Student: This site on an sce7725 family protein from Bacillota mixes acidic, basic and hydrophobic side chains, many along one helix. How can an antibody Fv cover the greasy parts while satisfying both kinds of charge? Here are the sequences, each chain numbered sequentially rather than by an antibody scheme.

Target: MYFPFLRGKQNELLALRELLDQGKLSEKIVPIIEPVKKSATFRILLEQFDVAGRQIAVVQKFDIEQLYGI

Starting design: VH: QVQLVQSGAEVKKPGASVKVSCRASGYNVSKRTNSWVRQAPGQGLEWMGWIFSALRDEDYSQKLQGRVTMTTDTSTNTVYMELRTLQSDDTAVYYCARDGIFDLPSDPTYNIDVWGQGTTVTVSS VL: DVVMTQSPLSLPVTLGQPASISCRSSQSLLDGNGNNLLNWFQQGPGQSPRRLIYKASNRASGVPDRFSGSGSGTDFTLKISRVEAEDVGVYYCMQTLTDRYTFGGGTKVEIK

A model of the two together, with the target as the first chain:
Amino acid sequence: MYFPFLRGKQNELLALRELLDQGKLSEKIVPIIEPVKKSATFRILLEQFDVAGRQIAVVQKFDIEQLYGI
Amino acid sequence: QVQLVQSGAEVKKPGASVKVSCRASGYNVSKRTNSWVRQAPGQGLEWMGWIFSALRDEDYSQKLQGRVTMTTDTSTNTVYMELRTLQSDDTAVYYCARDGIFDLPSDPTYNIDVWGQGTTVTVSS
Amino acid sequence: DVVMTQSPLSLPVTLGQPASISCRSSQSLLDGNGNNLLNWFQQGPGQSPRRLIYKASNRASGVPDRFSGSGSGTDFTLKISRVEAEDVGVYYCMQTLTDRYTFGGGTKVEIK
């Protein structure tokens, strides 16, 4: 398993959505996102990963529990 | 087979609170956006708010901000809406709903795609 | 908040005739990708609402092709090419462009 760390900029989120949609994101890749801000784009990305049965992790500055709950 | 099943009707007095439950099947409530919408007798639909609990992200209508709280319970796959300080004009049918992202477009957007059966809440003295 | 205005408020129609419902928003509903984030719902008497149209013009699964949506920006239309008895009910537009969704006031379609 590979765990790339991303800051969750808009262009990174959109790129992940496109790679997932195109089937170009290996199932061994589990992104770790530390979001700059909350957004509908970010929520939709997480929902797309859930629909695809793929793992994704989120780090939030207020609570380490969020990393393990996604 | 996405399905939302809500708790039964409630009768409350002014000043009380109500907590309506919405049990989901076919998806994980904590990993999706869930909305609540209400409808007073003879009136239109009024969006109340949504919750996306995996990110602790939520928003509420301006009218209800401060009186409404939405939560999820992952162990029972249930969404809750609590409305506090009830008044007679809170009498309504309360619907839970899923904010779906669209099947297989490359650019999915939110749209409420599944509705619960509704829960009647009556506020009277 | 985005204000959604529907017209007419009541629309009596003869079975088999077309119907047209207008929805106008106080601001453009175009997102950064060119989508119009305008949705239509139908609510039959005593029933929960159901989705008809998403992104202004796309029919939801199971919706008959007599329903069509059009429009862009601030002006949107729902058309029923030939009204059937089961089409009676109230029709709502709703925007999801902003985080705080807003519904139009509804249009009651009834058989005259």

Tutor: We can compare each variant with the working design, the best so far, which changes only when a variant beats it. All structures and outcomes here are computed, not measured.

Student: Rate heavy-chain A to I at position 54 with R to K at 56: helps, hurts, or neutral?

Tutor: Helps, by prediction. Heavy-chain A54 only grazes the target, whereas I54 rests against target L67 and makes a backbone hydrogen bond to target Q60. Heavy-chain K56 keeps the backbone bond to target K38 but gives up arginine's salt bridge to target D63. The added hydrophobic contact may outweigh that loss. Both edits enter the working design.

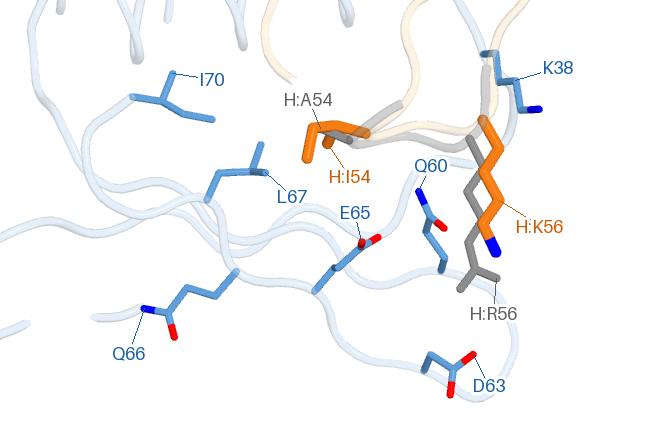
Heavy-chain A to I at 54 and R to K at 56, old side chains gray and new orange, with target K38, Q60, D63 and L67 in blue. Here and below, any dashes link polar atoms that lie close in one sampled model; the text counts only contacts that most of the models share.

Student: Tell me plainly whether heavy-chain R to Y at position 32 with I to A at 54 helps or harms binding.

Tutor: Harms predicted binding badly, leaving no reliable pose. Heavy-chain R32 lies against target E47 and pairs with target D50. Tyrosine lacks that positive charge, and alanine probably falls short of target L67.

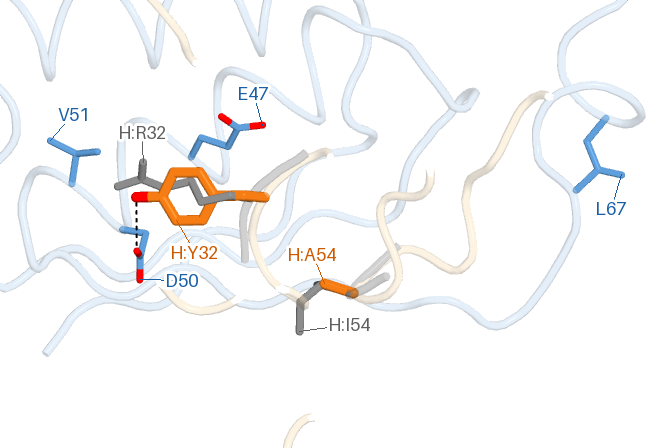
Heavy-chain R to Y at 32 and I to A at 54, with target E47, D50 and L67.

Student: Would heavy-chain D to E at position 57 with Y to D at 110 be considered affinity-maturing?

Tutor: No, predicted affinity erodes sharply, and the placement becomes uncertain. Heavy-chain D57 salt-bridges target R43, while heavy-chain Y110 covers target R43, I44 and E47, hydrogen-bonding to the charged pair. Aspartate at 110 would remove that cover and could repel E47.

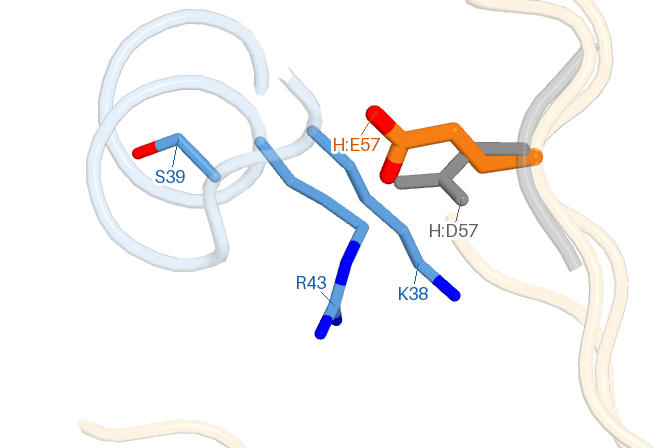
Heavy-chain D to E at 57, with target K38, S39 and R43.

Student: How do you rate heavy-chain P to I at position 108 with light-chain D to S at 99?

Tutor: It hurts in the prediction. Heavy-chain I108 keeps proline's contacts with target I44 and Q48 but loses target R17, and light-chain S99 gives up the salt bridge to target R43. The bridge from heavy-chain R32 to target D50 also goes, so poorer charge pairing is a plausible cause.

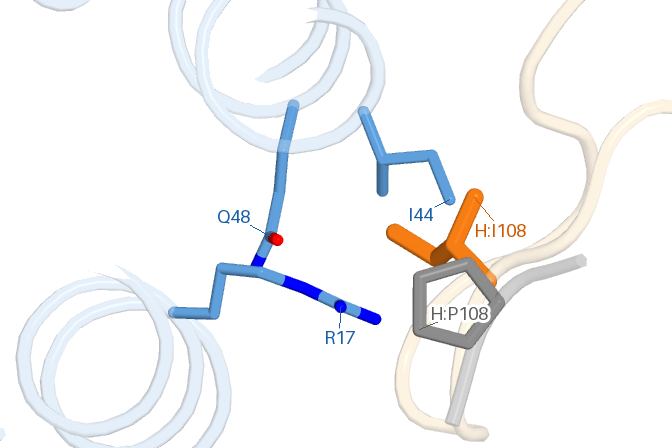
Heavy-chain P to I at 108, with target R17, I44 and Q48.

Student: Does heavy-chain W to E at position 50 with P to G at 105 help or harm?

Tutor: Harms greatly, with no dependable complex predicted. Heavy-chain W50 lies against target R43, and heavy-chain P105 merely brushes target D21. Glutamate's charge may be no substitute for a broad ring beside arginine, and glycine may loosen CDR-H3.

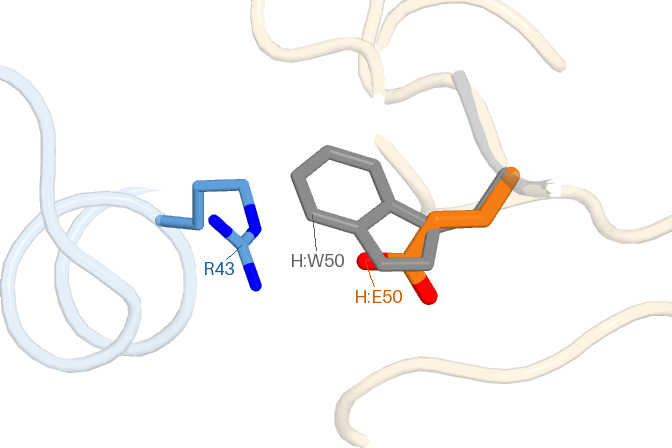
Heavy-chain W to E at 50, laid onto the earlier design's pose, with target R43.

Student: Would heavy-chain R to H at position 32 with D to Y at 57 mature affinity?

Tutor: No, expected affinity falls steeply, and no convincing pose emerges. Heavy-chain R32 and D57 form salt bridges with target D50 and R43, respectively. Mostly neutral histidine and uncharged tyrosine would probably sustain neither.

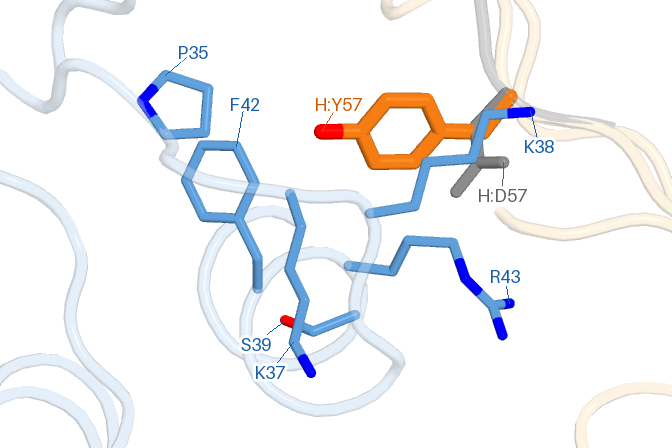
Heavy-chain D to Y at 57, with target K38, F42 and R43.

Student: Rate heavy-chain R to Y at position 32 with F to L at 52.

Tutor: Hurts severely in the model, which cannot place the antibody reliably. Heavy-chain F52 spans target R43, L46 and E47. Leucine is hydrophobic too, but may not replace that flat face, while tyrosine removes a positive partner for target D50.

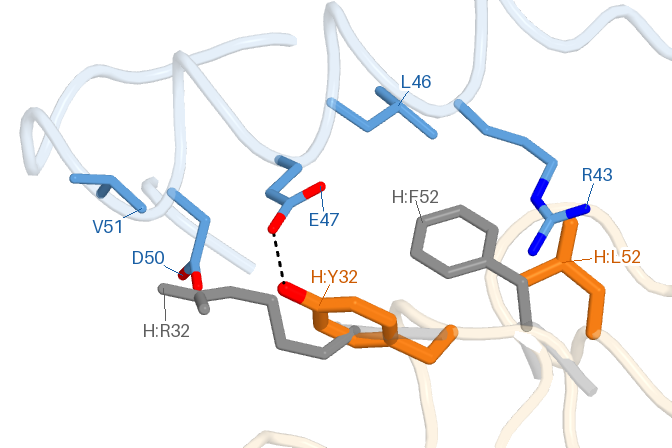
Heavy-chain R to Y at 32 and F to L at 52, with target R43, L46, E47 and D50.

Student: Tell me whether heavy-chain K to Y at position 31 with I to D at 101 helps or harms.

Tutor: Harms, by a wide predicted margin, and the new contacts are uncertain. Heavy-chain K31 touches target D50 and hydrogen-bonds to the backbone of target Y68. Heavy-chain I101 leans on target E47 and Q48. Removing a positive charge and adding a negative one likely suits this acidic stretch poorly.

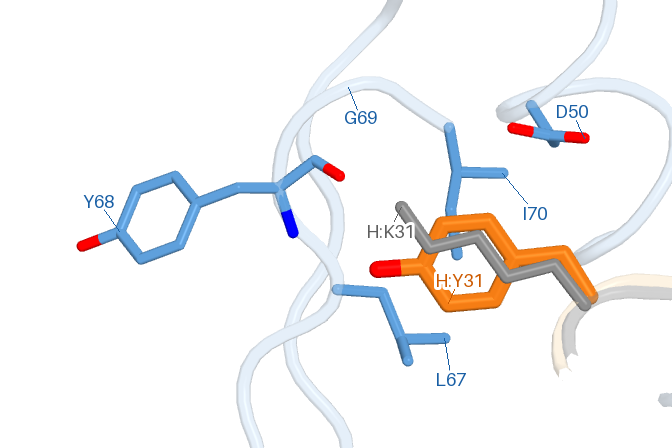
Heavy-chain K to Y at 31, laid onto the earlier design's pose, with target D50 and Y68.

Student: Is heavy-chain F to L at position 52 with I to A at 54 affinity-maturing?

Tutor: No, computed affinity drops a long way, without a trustworthy pose. Both edits shrink CDR-H2 side chains, one over target R43, L46 and E47, the other beside target L67. The loop presumably needs some of that bulk.

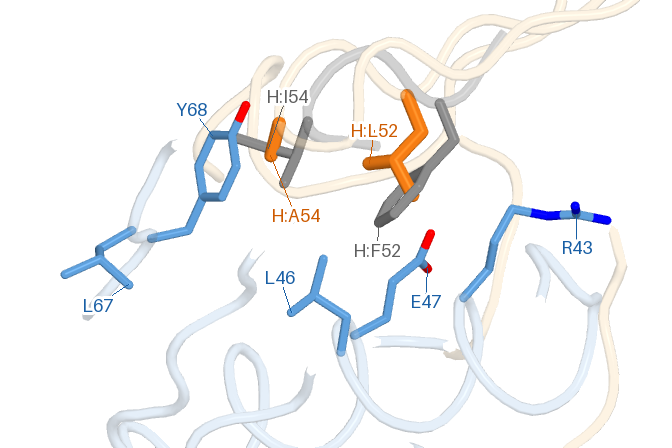
Heavy-chain F to L at 52 and I to A at 54, with target R43, L46, E47 and L67.

Student: Rate heavy-chain R to I at position 32 with D to E at 57: helps, hurts, or neutral?

Tutor: Hurts, as modelled. Heavy-chain I32 still touches target E47 but cannot salt-bridge target D50. Heavy-chain E57 preserves the bridge to target R43, although neighbouring K56 loses its backbone bond to target K38. Since glutamate can fit here, the earlier, larger setback with it may owe more to replacing heavy-chain Y110.

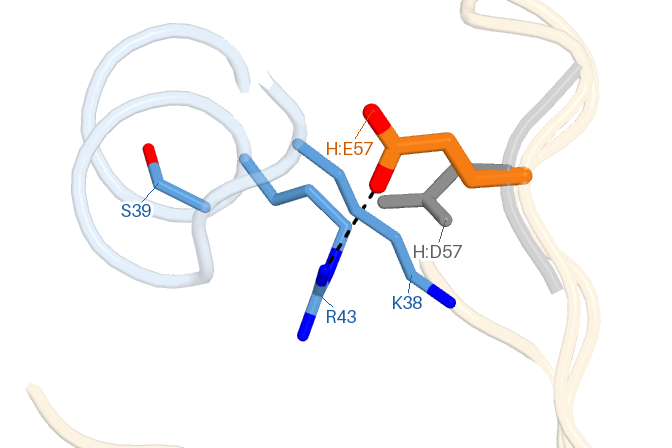
Heavy-chain D to E at 57, with target K38, S39 and R43.

Student: Does heavy-chain I to K at position 101 with Y to L at 110 help or harm binding?

Tutor: Harms predicted binding heavily, with no settled arrangement. Lysine might seem suited to target E47, but it replaces a branched hydrophobic contact with target E47 and Q48. Leucine cannot reproduce tyrosine's hydrogen bonds to target R43 and E47. Either loss could be responsible.

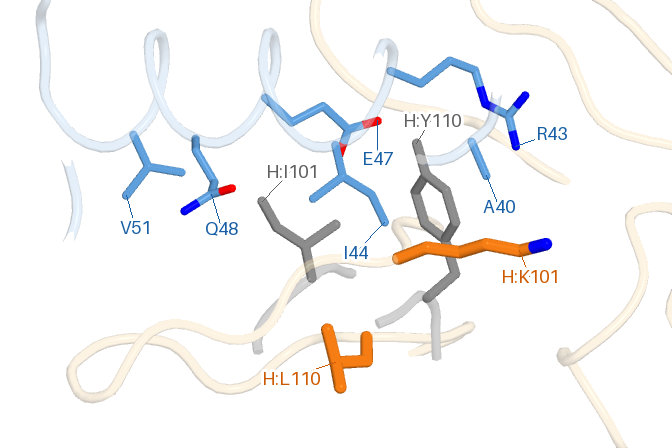
Heavy-chain I to K at 101 and Y to L at 110, laid onto the earlier design's pose, with target R43, I44, E47 and Q48.

Student: Would heavy-chain L to I at position 55 with D to G at 103 mature affinity?

Tutor: Yes, predicted affinity improves greatly. Heavy-chain I55 keeps leucine's contacts with target F42, L46 and V58 and adds backbone hydrogen bonds to target K38 and Q60, perhaps because branching nearer the backbone seats the loop differently. Neither residue at heavy-chain 103 makes a lasting contact, so glycine could act through flexibility or charge removal.

Elsewhere, heavy-chain R32 gains a salt bridge to target E47 and heavy-chain Y110 reaches target A40, while some contacts go, including heavy-chain S106's backbone bond to target D21. Neither edit can take sole credit, and both join the working design.

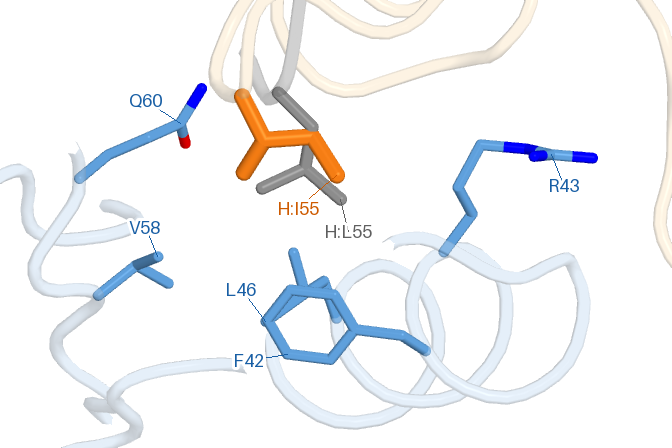
Heavy-chain L to I at 55, with target F42, L46, V58 and Q60.

Student: Rate heavy-chain K to Q at position 31 with heavy-chain D to R at 99.

Tutor: Hurts a great deal, by prediction. Heavy-chain K31 now salt-bridges target D50, which glutamine only touches. Heavy-chain D99 has no persistent target contact; arginine there pairs with target E47 but sits near the positive target R43. Heavy-chain I55 also loses target L46, V58 and Q60, suggesting a disturbance that spreads.

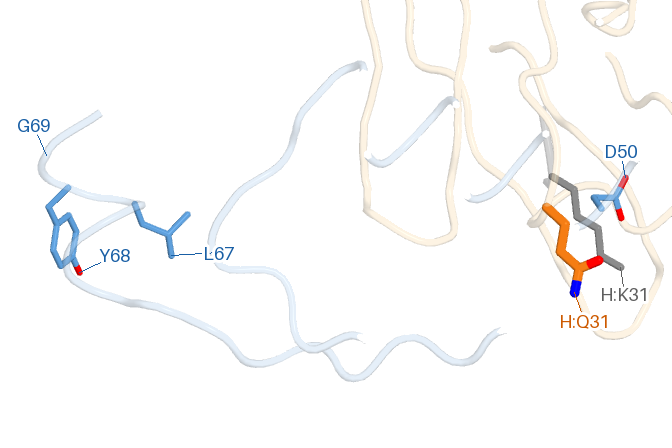
Heavy-chain K to Q at 31, with target D50, L67 and Y68.

Student: Plainly, does heavy-chain K to Q at position 31 with Y to R at 110 help or harm?

Tutor: Harms severely, and the predicted pose is unreliable. Glutamine removes a charge facing target D50. Arginine replaces the ring covering target A40, R43, I44 and E47, and may repel R43.

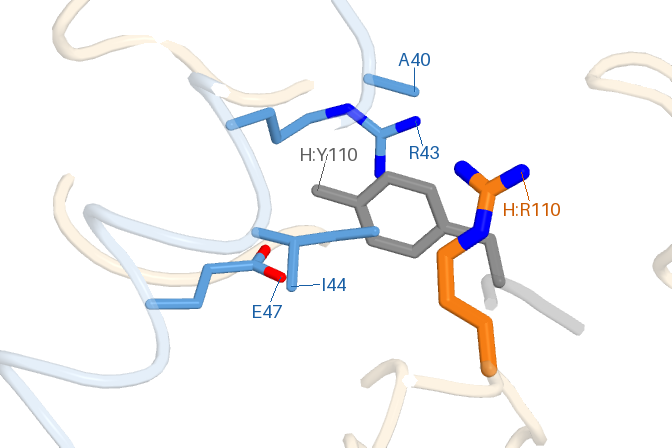
Heavy-chain Y to R at 110, with target A40, R43, I44 and E47.

Student: Would heavy-chain K to Q at position 31 with K to R at 56 count as affinity-maturing?

Tutor: No, it erodes modelled affinity. Heavy-chain Q31 again touches target D50 without a salt bridge, while heavy-chain R56 makes the same backbone bond to target K38 as lysine. The missing charge pair is the likeliest explanation, though it is not isolated.

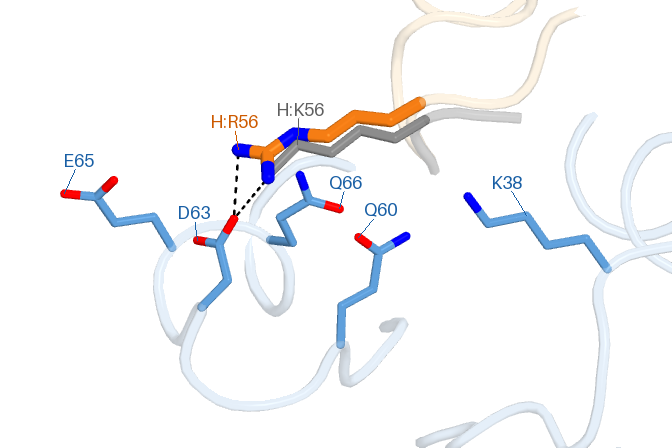
Heavy-chain K to R at 56, with target K38, Q60 and D63.

Student: How do you rate heavy-chain K to R at position 56 with P to K at 105?

Tutor: It hurts predicted binding. The positions keep their backbone bonds to target K38 and Q48, respectively, and heavy-chain K105 adds contact with target D21. Heavy-chain R32 loses its bridge to target E47, but other contacts appear, so the contacts give no clear explanation.

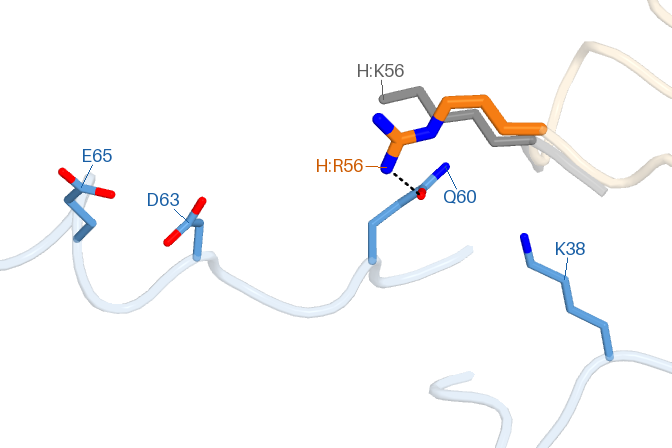
Heavy-chain K to R at 56, with target K38, D63 and E65.

Student: Tell me whether heavy-chain K to R at position 56 with Y to R at 110 helps or harms.

Tutor: Harms, according to the model. Heavy-chain R56 adds a salt bridge to target D63, and heavy-chain R110 forms one to target E47. However, tyrosine's packing disappears, R110 sits near the like-charged target R43, and heavy-chain K31 and R32 lose their bridges to target D50. Those costs apparently exceed the gains.

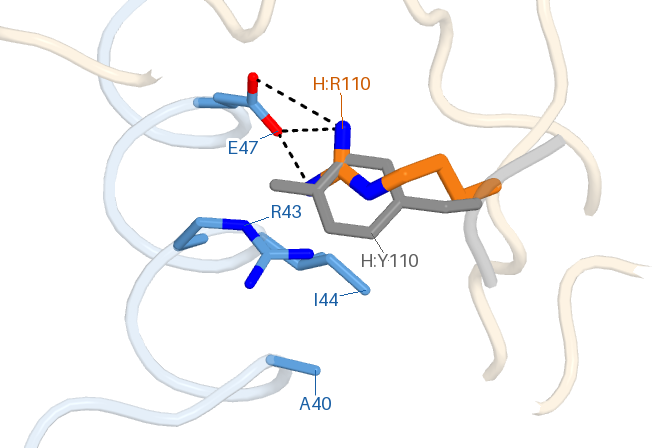
Heavy-chain Y to R at 110, with target A40, R43, I44 and E47.

Student: Is heavy-chain D to R at position 99 with P to K at 105 affinity-maturing?

Tutor: No, predicted affinity erodes sharply. Heavy-chain R99 again pairs with target E47 while crowding target R43's charge, and heavy-chain K105 lacks proline's backbone bond to target Q48. Heavy-chain I55 loses target V58 and Q60, and heavy-chain K31 its bridge to target D50. Both variants with R99 disturb I55, which casts suspicion on the arginine.

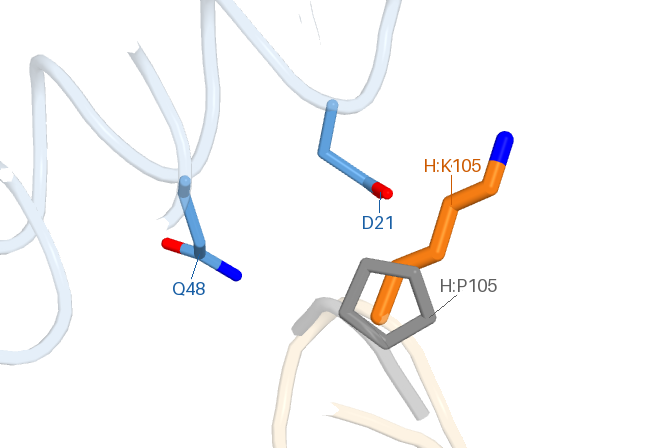
Heavy-chain P to K at 105, with target D21 and Q48.

Student: Which design comes out best overall?

Tutor: The one carrying heavy-chain A to I at position 54, L to I at 55, R to K at 56 and D to G at 103. It is predicted to bind far better than the start, with moderate confidence in its interface.

Final design: VH: QVQLVQSGAEVKKPGASVKVSCRASGYNVSKRTNSWVRQAPGQGLEWMGWIFSIIKDEDYSQKLQGRVTMTTDTSTNTVYMELRTLQSDDTAVYYCARDGIFGLPSDPTYNIDVWGQGTTVTVSS VL: DVVMTQSPLSLPVTLGQPASISCRSSQSLLDGNGNNLLNWFQQGPGQSPRRLIYKASNRASGVPDRFSGSGSGTDFTLKISRVEAEDVGVYYCMQTLTDRYTFGGGTKVEIK

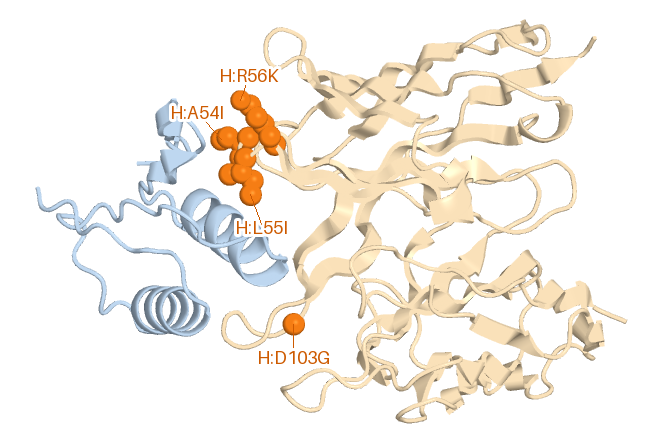
The whole final complex, with the target pale blue, the binder pale orange and side chains that differ from the start as orange spheres.

Student: So what does this target want from a binder?

Tutor: The predictions favor surrounding its charges with both packing and complementary partners. Target R43 takes aromatic rings from heavy-chain W50, F52 and Y110, plus acids from heavy-chain D57 and light-chain D99. The acidic patch of target E47 and D50 takes positive heavy-chain K31 and R32, with hydrogen bonds to E47 from heavy-chain T33 and Y110.

They also favor hydrophobic side chains: heavy-chain I55 against target F42, L46 and V58, and heavy-chain I101 and P108 against target I44. Backbone bonds from heavy-chain I55, K56 and P105 engage target K38, Q60 and Q48.

They disfavor shrinking the aromatic residues, neutralizing the salt bridges, or placing arginine at heavy-chain 99 or 110, where reaching target E47 also means approaching target R43. Because the edits come in pairs, each single-position preference remains an inference.